The target is a DUF3786 domain-containing protein from Bacillota: MVSLKTNLEAIEAMLYFWDATKDKEKVNEQFLNNLAELPVMKLVYDDEFTAESVRRILSGITNREPIRPANRKEGRFFNNNLWMLEDLSLTAEMAQPIKKLNLDALANELSQEFSQERKITVYFAPLHLEEVYVKPDALIINFFRLQPDFAGGVNVAGQPLLDYLTARLREMLG

The starting binder is a nanobody (VHH): QVQLVESGGGLVQVGGSLRLSCVVSGSISDLDLIGWYRQAPGKRREMVADIIGDDNLDYAGSVKGRFTISRDNAKKTSYLQMNNVKPEDTGVYYCRLHPGRSYWGQGTQVTVSS

The site spans a target loop, R64 to N71, and a helical surface carrying basic R72 and R76, polar N79, hydrophobic F78, L82 and W83, and acidic E86 and E93. The nanobody meets it with its framework and three binding loops, CDR1 to CDR3. Numbering is sequential along each chain and follows no antibody scheme.

Every structure and outcome here is a computed prediction, not a laboratory measurement. Substitutions are always in the binder, and each trial builds on, and is compared with, the best design so far.

## Trial 1

Problem: In CDR2, N56 rests against target R72 and L57 grazes it. In CDR3, P99 shares a backbone hydrogen bond with target I67. What do N56->R, L57->I and P99->R do?

Solution: The variant ranks far lower, with no reliable placement on the target. Two added positive charges may be unwelcome near the target's arginines.

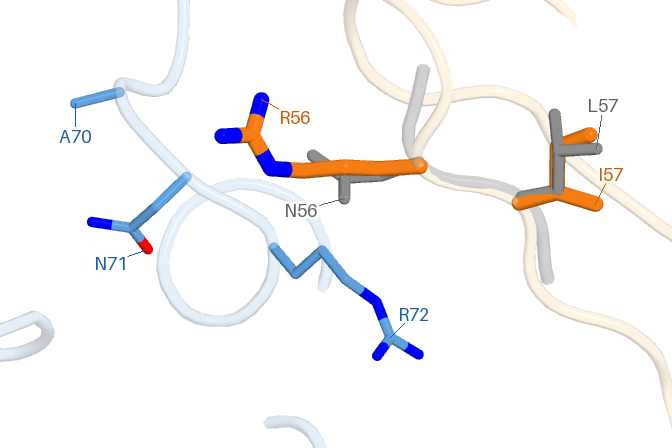
N56->R and L57->I near target A70, N71 and R72, with old side chains gray, new ones orange and target residues blue. Only one of the repeated predictions is pictured each time, with dashes for its possible hydrogen bonds; the discussion ignores those that don't recur across predictions.

## Trial 2

Problem: CDR2's D58 forms a salt bridge with target R76, while CDR3's R96 bridges to target E86 and hydrogen-bonds to target N79. How do D58->Q and R96->S fare?

Solution: They come out far behind, and the binder's position becomes uncertain. Removing the charges of two salt bridges is a likely cause.

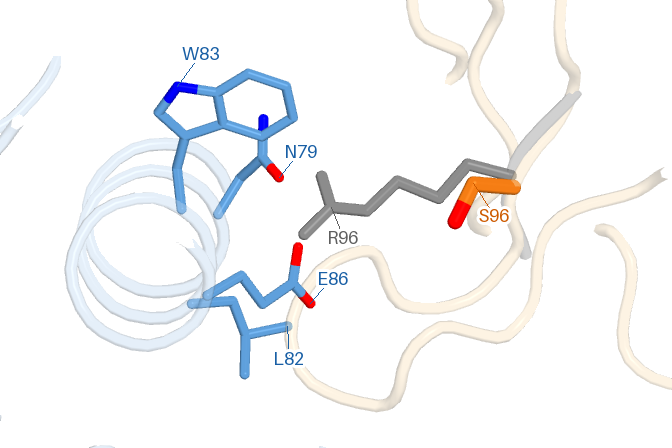
R96->S, overlaid on the earlier pose, near target N79, W83 and E86.

## Trial 3

Problem: CDR2's I52 lies against target G75, and binder R96 engages target N79 and E86. What follows from I52->M and R96->I?

Solution: The pair is predicted to be very harmful, and no convincing complex emerges. Isoleucine cannot make arginine's polar contacts, and flexible methionine may fit the helix less snugly.

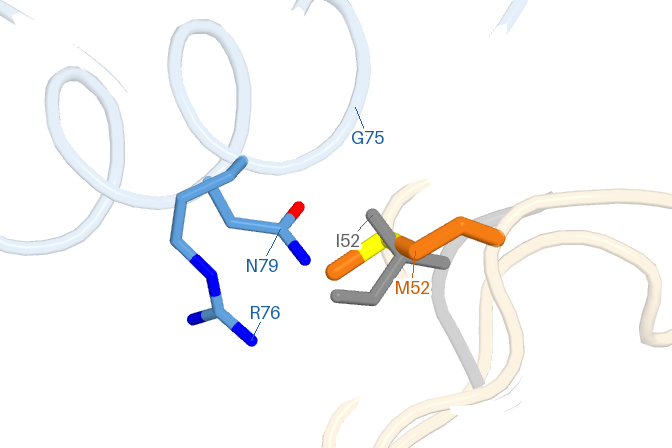
I52->M beside target G75, R76 and N79.

## Trial 4

Problem: CDR1's D30 pairs with target R68, and CDR3's S102 hydrogen-bonds to target E86. Where do D30->Q and S102->Q rank?

Solution: They rank far lower, without a dependable pose. Glutamine lacks aspartate's charge and is longer than serine, so either contact could suffer.

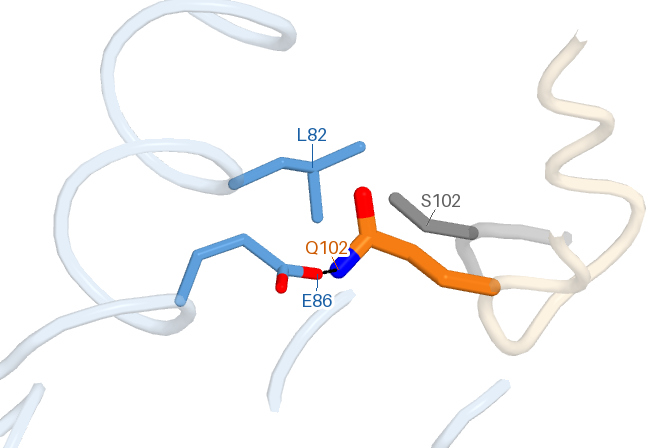
S102->Q beside target L82 and E86.

## Trial 5

Problem: CDR1's D32 forms a salt bridge with target R68, and CDR3's G100 skims target E65 to I67, F78 and L82. What do D32->I and G100->T do?

Solution: They come out ahead, and both are kept. I32 lies against target R68, which gains a salt bridge with binder D54, and T100 settles on target E65 and P66. The added packing may help while R68 still finds acidic partners.

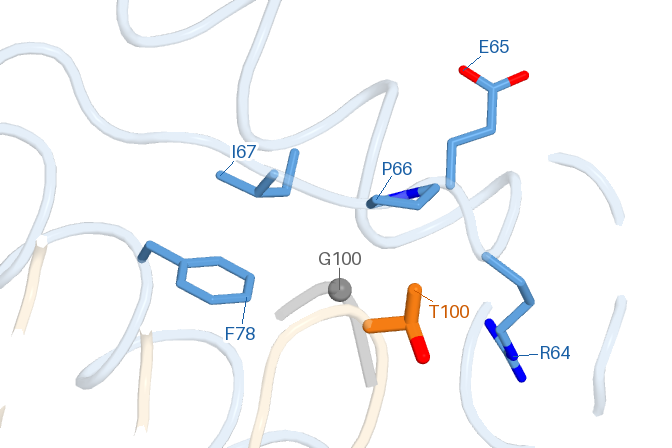
G100->T near target R64 to I67 and F78.

## Trial 6

Problem: Binder L57 has a backbone hydrogen bond to target R72. In CDR3, R96 contacts target N79, W83 and E86, and H98 touches target N79 and L82. How do L57->Q, R96->N and H98->I fare?

Solution: They are predicted to weaken binding greatly, and the binder cannot be placed with confidence. Asparagine probably cannot match arginine's reach or charge, though the other substitutions may contribute.

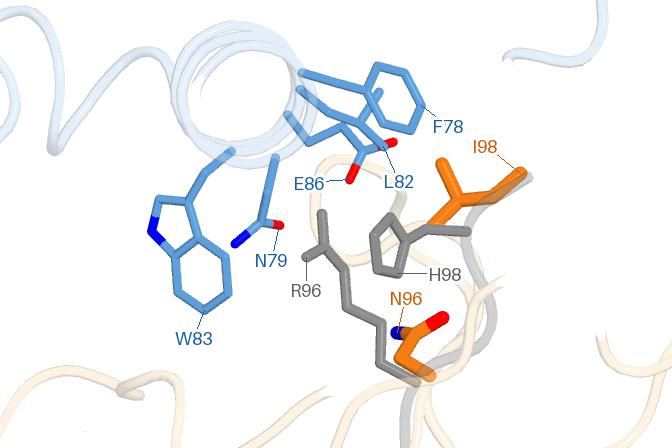
H98->I and R96->N, overlaid on the earlier pose, near target N79, L82 and E86.

## Trial 7

Problem: CDR1's S29 has no lasting target contact. Binder P99 bonds to the backbone of target I67, and binder T100 touches target E65 and P66. What follows from S29->D, P99->V and T100->R?

Solution: The design ranks higher, and all three carry forward. D29 stays free, V99 grazes the target loop, and R100 rests on target P66. These contacts do not explain the gain, which may come indirectly from binder D50 now engaging target R76 and N79.

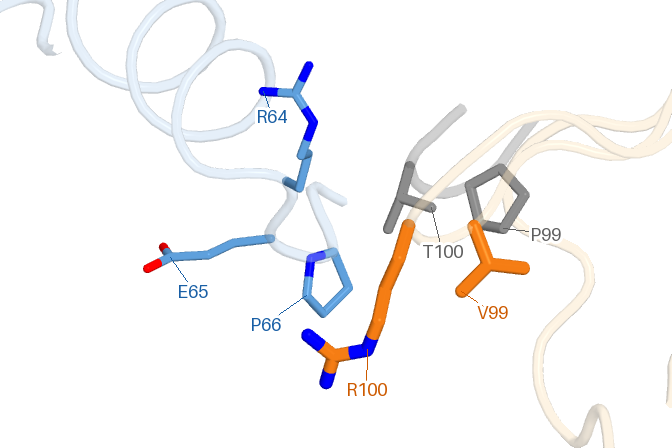
T100->R and P99->V beside target R64, E65 and P66.

## Trial 8

Problem: In CDR2, I52 touches target P69, G75 and N79, N56 touches target N71 and R72, and D58 bridges target R72 and R76. Where do I52->L, N56->K and D58->E rank?

Solution: They fall far behind in the prediction. L52 shifts toward target R72 and R76, K56 sits against that same R72, and E58 keeps only the R76 bridge. Bringing a positive charge to R72 while withdrawing an acid is plausibly costly.

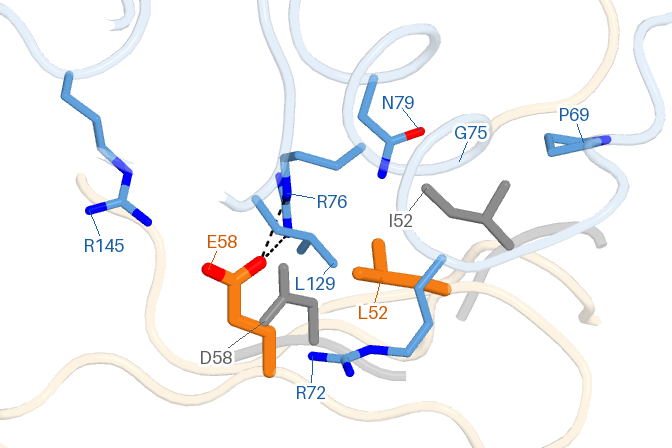
I52->L and D58->E among target R72, G75, R76 and L129.

## Trial 9

Problem: CDR2's D54 pairs with target R68, and binder R96 with target N79 and E86. What do D54->G and R96->S do?

Solution: The variant ranks far lower and has no trustworthy pose. As in trial 2, two lost charge pairs offer a likely explanation.

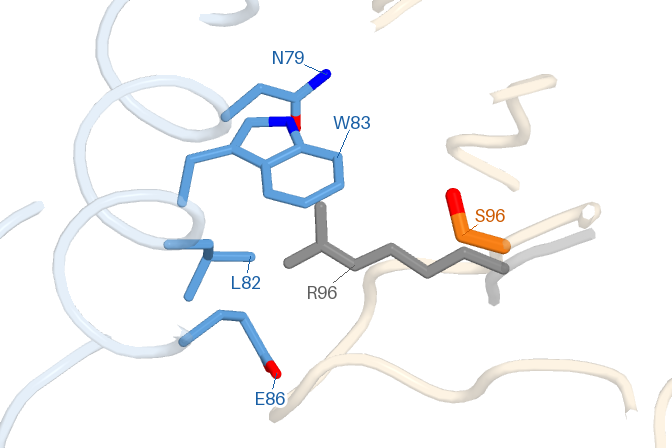
R96->S near target N79, L82, W83 and E86.

## Trial 10

Problem: On the binder, D30 pairs with target R68, I52 touches target P69, G75 and N79, and R100 touches target P66. How do D30->G, I52->F and R100->T fare?

Solution: Together they are predicted to be very harmful. G30 loses contact, F52 meets target P69, R72 and G75, and T100 spans target R64 to P66. The missing salt bridge or the bulky ring could be responsible.

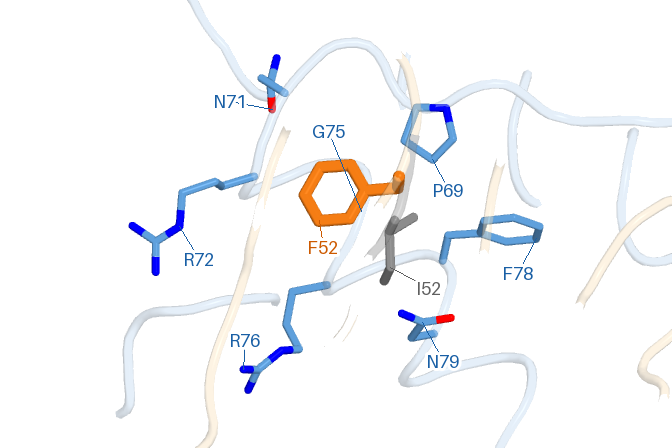
I52->F among target P69, R72, G75 and N79.

## Trial 11

Problem: On the binder, I32 now touches target I67, R96 engages target N79 and E86, and V99 brushes target E65 and P66. What follows from I32->F, R96->Q and V99->D?

Solution: The design comes out far behind. F32 lies on target R68 and P69, but Q96 scarcely reaches target N79 and D99 finds no steady partner. Losing the arginine is again a suspect.

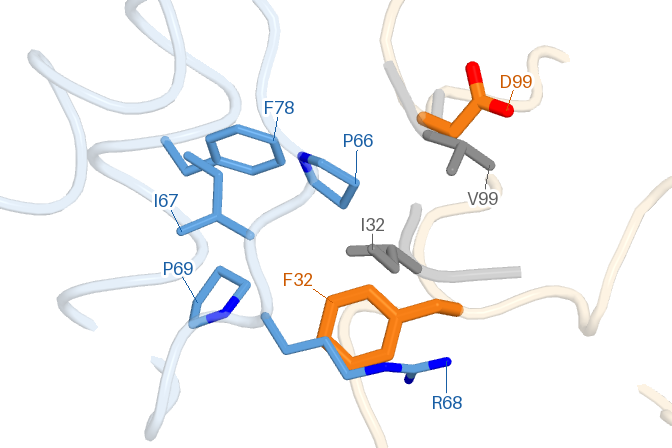
I32->F and V99->D near target P66 to P69 and F78.

## Trial 12

Problem: Binder I52 sits against target P69, G75 and N79, and binder D54 bridges to target R68. Where do I52->L and D54->E rank?

Solution: They rank far lower. L52 loses target P69, and E54 only brushes target R68. Both substitutions preserve chemical character, which suggests that branching or length matters here.

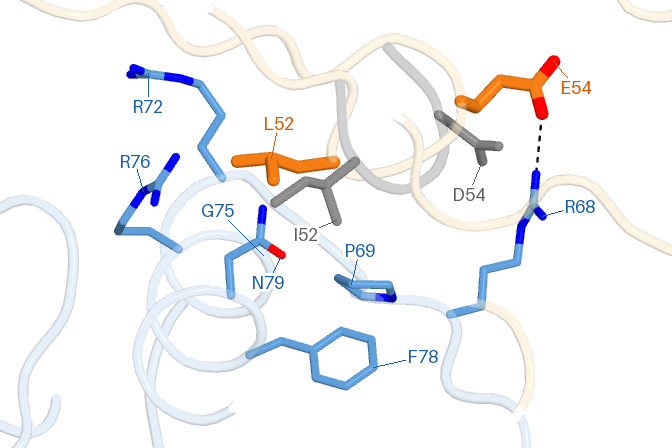
I52->L and D54->E near target R68, P69, G75 and N79.

## Trial 13

Problem: CDR1's L33 touches target F78 and N79, binder D58 bridges target R72 and R76, and binder H98 touches target F78 and L82. What do L33->Y, D58->M and H98->V do?

Solution: Predicted binding weakens sharply, leaving no reliable contacts to inspect. Methionine cannot form the two salt bridges, and tyrosine may crowd the helix.

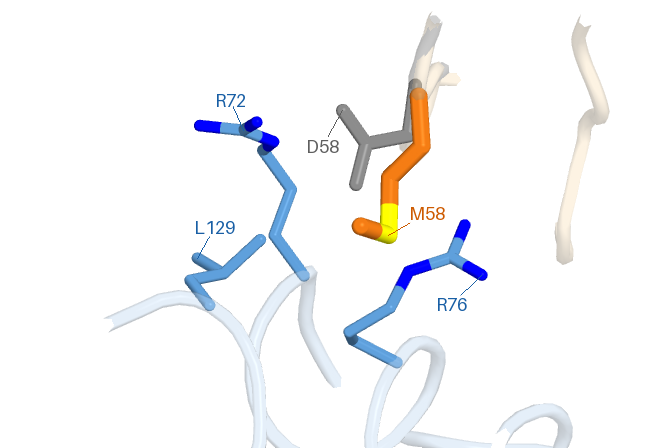
D58->M, overlaid on the earlier pose, near target R72, R76 and L129.

## Trial 14

Problem: Binder H98 rests on target F78 and L82, and binder R100 on target P66. How do H98->N and R100->T fare?

Solution: The pair is predicted to be helpful and enters the best design so far. N98 hydrogen-bonds to target N79 while staying against target L82, and T100 spans target R64 to P66. Either could account for the gain. R100->T also appears in trial 10, a reminder that a group's outcome is no verdict on each member.

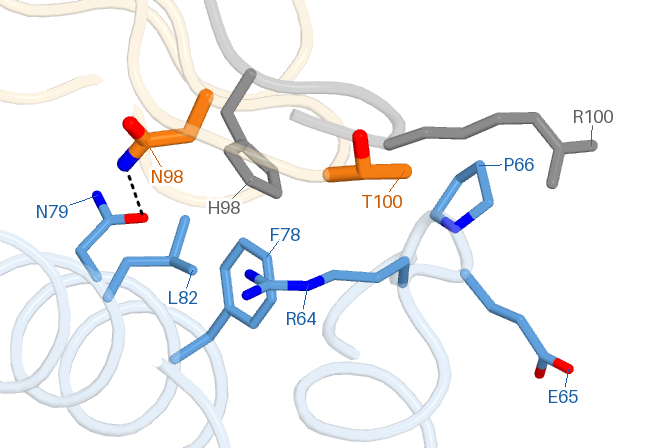
R100->T and H98->N near target R64 to P66, N79 and L82.

## Trial 15

Problem: On the binder, D30 pairs with target R68, L33 touches target P69 and F78, and N56 touches target N71 and R72. What follows from D30->Y, L33->M and N56->V?

Solution: The variant ranks far lower. M33 adds target G75, but Y30 and V56 merely graze target R68 and R72, respectively, and binder D58 loses its R72 bridge. The lost charge pairs probably outweigh any new packing.

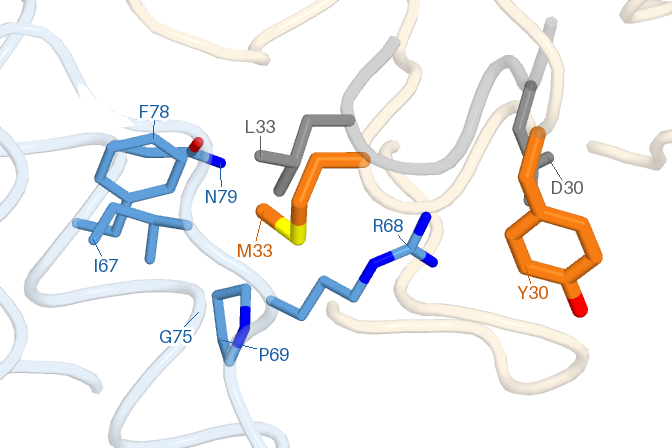
L33->M and D30->Y near target R68, P69, G75 and F78.

## Trial 16

Problem: Binder N56 touches target N71 and R72. In CDR3, T100 covers target R64 to P66, and R101 brushes target L82 and E86. Where do N56->W, T100->H and R101->M rank?

Solution: They rank lower, though by less than the earlier losses. W56 adds target A70, H100 keeps threonine's partners, and M101 skims target L82. Target R72 loses its bonds to binder L57 and D58, perhaps disturbed by the large tryptophan.

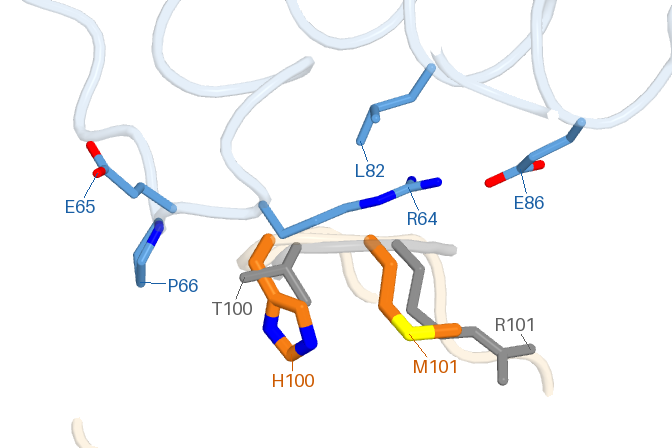
T100->H and R101->M near target R64 to P66, L82 and E86.

## Trial 17

Problem: Binder I52 now lies against target R72, G75 and R76, and binder D54 pairs with target R68. What do I52->Y and D54->W do?

Solution: They come out far behind. Y52 loses target R76, and W54 makes no lasting contact. The rings appear to offer nothing in exchange for the salt bridge.

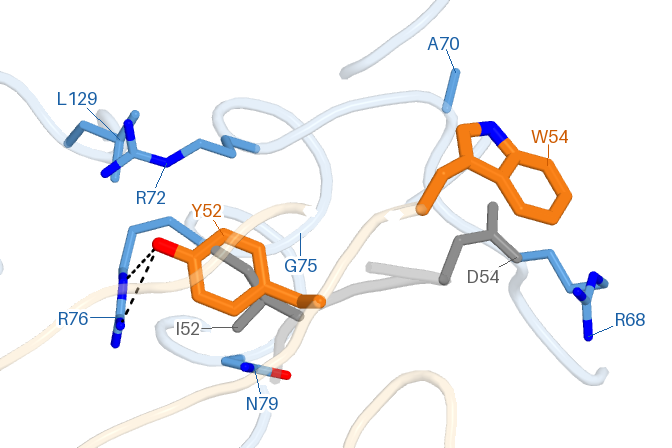
I52->Y and D54->W near target R68, R72, G75 and R76.

## Trial 18

Problem: On the binder, I52 touches target R72, G75 and R76, D58 bridges both those arginines, and T100 covers target R64 to P66. How do I52->L, D58->T and T100->I fare?

Solution: They are predicted to weaken binding greatly. L52 loses target R76, T58 hardly reaches target R76 and L129, and I100 loses target E65. The vanished salt bridges are a likely cause.

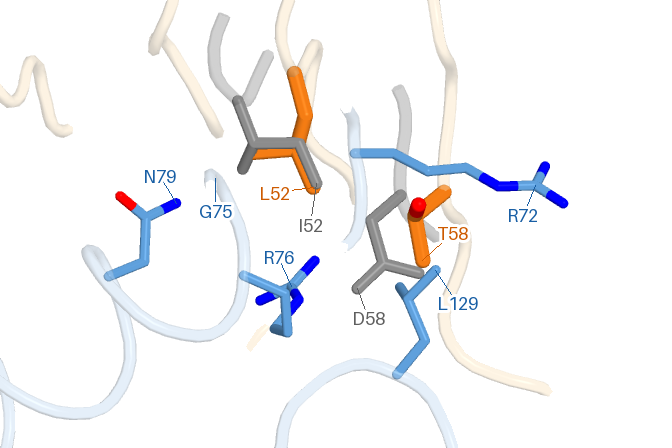
I52->L and D58->T near target R72, G75, R76 and L129.

## What the predictions favor

The best design overall comes from trial 14 and ranks far above the start, carrying S29->D, D32->I, H98->N, P99->V and G100->T.

Its sequence is: QVQLVESGGGLVQVGGSLRLSCVVSGSIDDLILIGWYRQAPGKRREMVADIIGDDNLDYAGSVKGRFTISRDNAKKTSYLQMNNVKPEDTGVYYCRLNVTRSYWGQGTQVTVSS

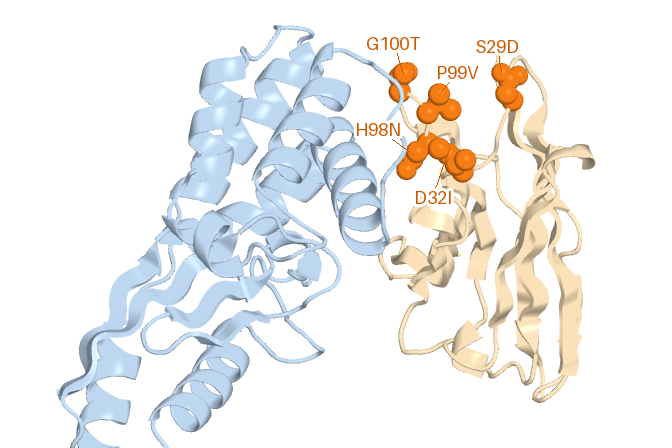
The final complex, with the target pale blue, the binder pale orange and side chains that differ from the start as orange spheres.

Its interface is predicted with confidence, but every trial combines substitutions, so preferences at single positions are inferences.

The predictions favor aspartates facing the target's arginines: binder D30 and D54 at target R68, binder D50 at target R76, and binder D58 at target R72 and R76. Around these they favor modestly sized side chains, with binder I32 and L33 near target R68, P69 and F78, binder I52 over target G75, and binder N56 beside target R72. In the framework, Y37 meets target W83 and R44 pairs with target E93, although these two, like D50, are untested.

In CDR3, the predictions favor R96 and N98 hydrogen-bonding to target N79, T100 along target R64 to P66, and S102 at target E86. Every variant lacking R96 falls far behind, yet the best design has no salt bridge from it to target E86, so that bridge alone is unlikely to explain its value.

The predictions argue against replacing binder R96, putting leucine, methionine or a ring at binder position 52, and placing basic or hydrophobic side chains at 56. They also disfavor giving up the aspartates at 30, 54 and 58. At the last two, even variants with glutamate rank far lower, suggesting that this target wants the charge on a short side chain.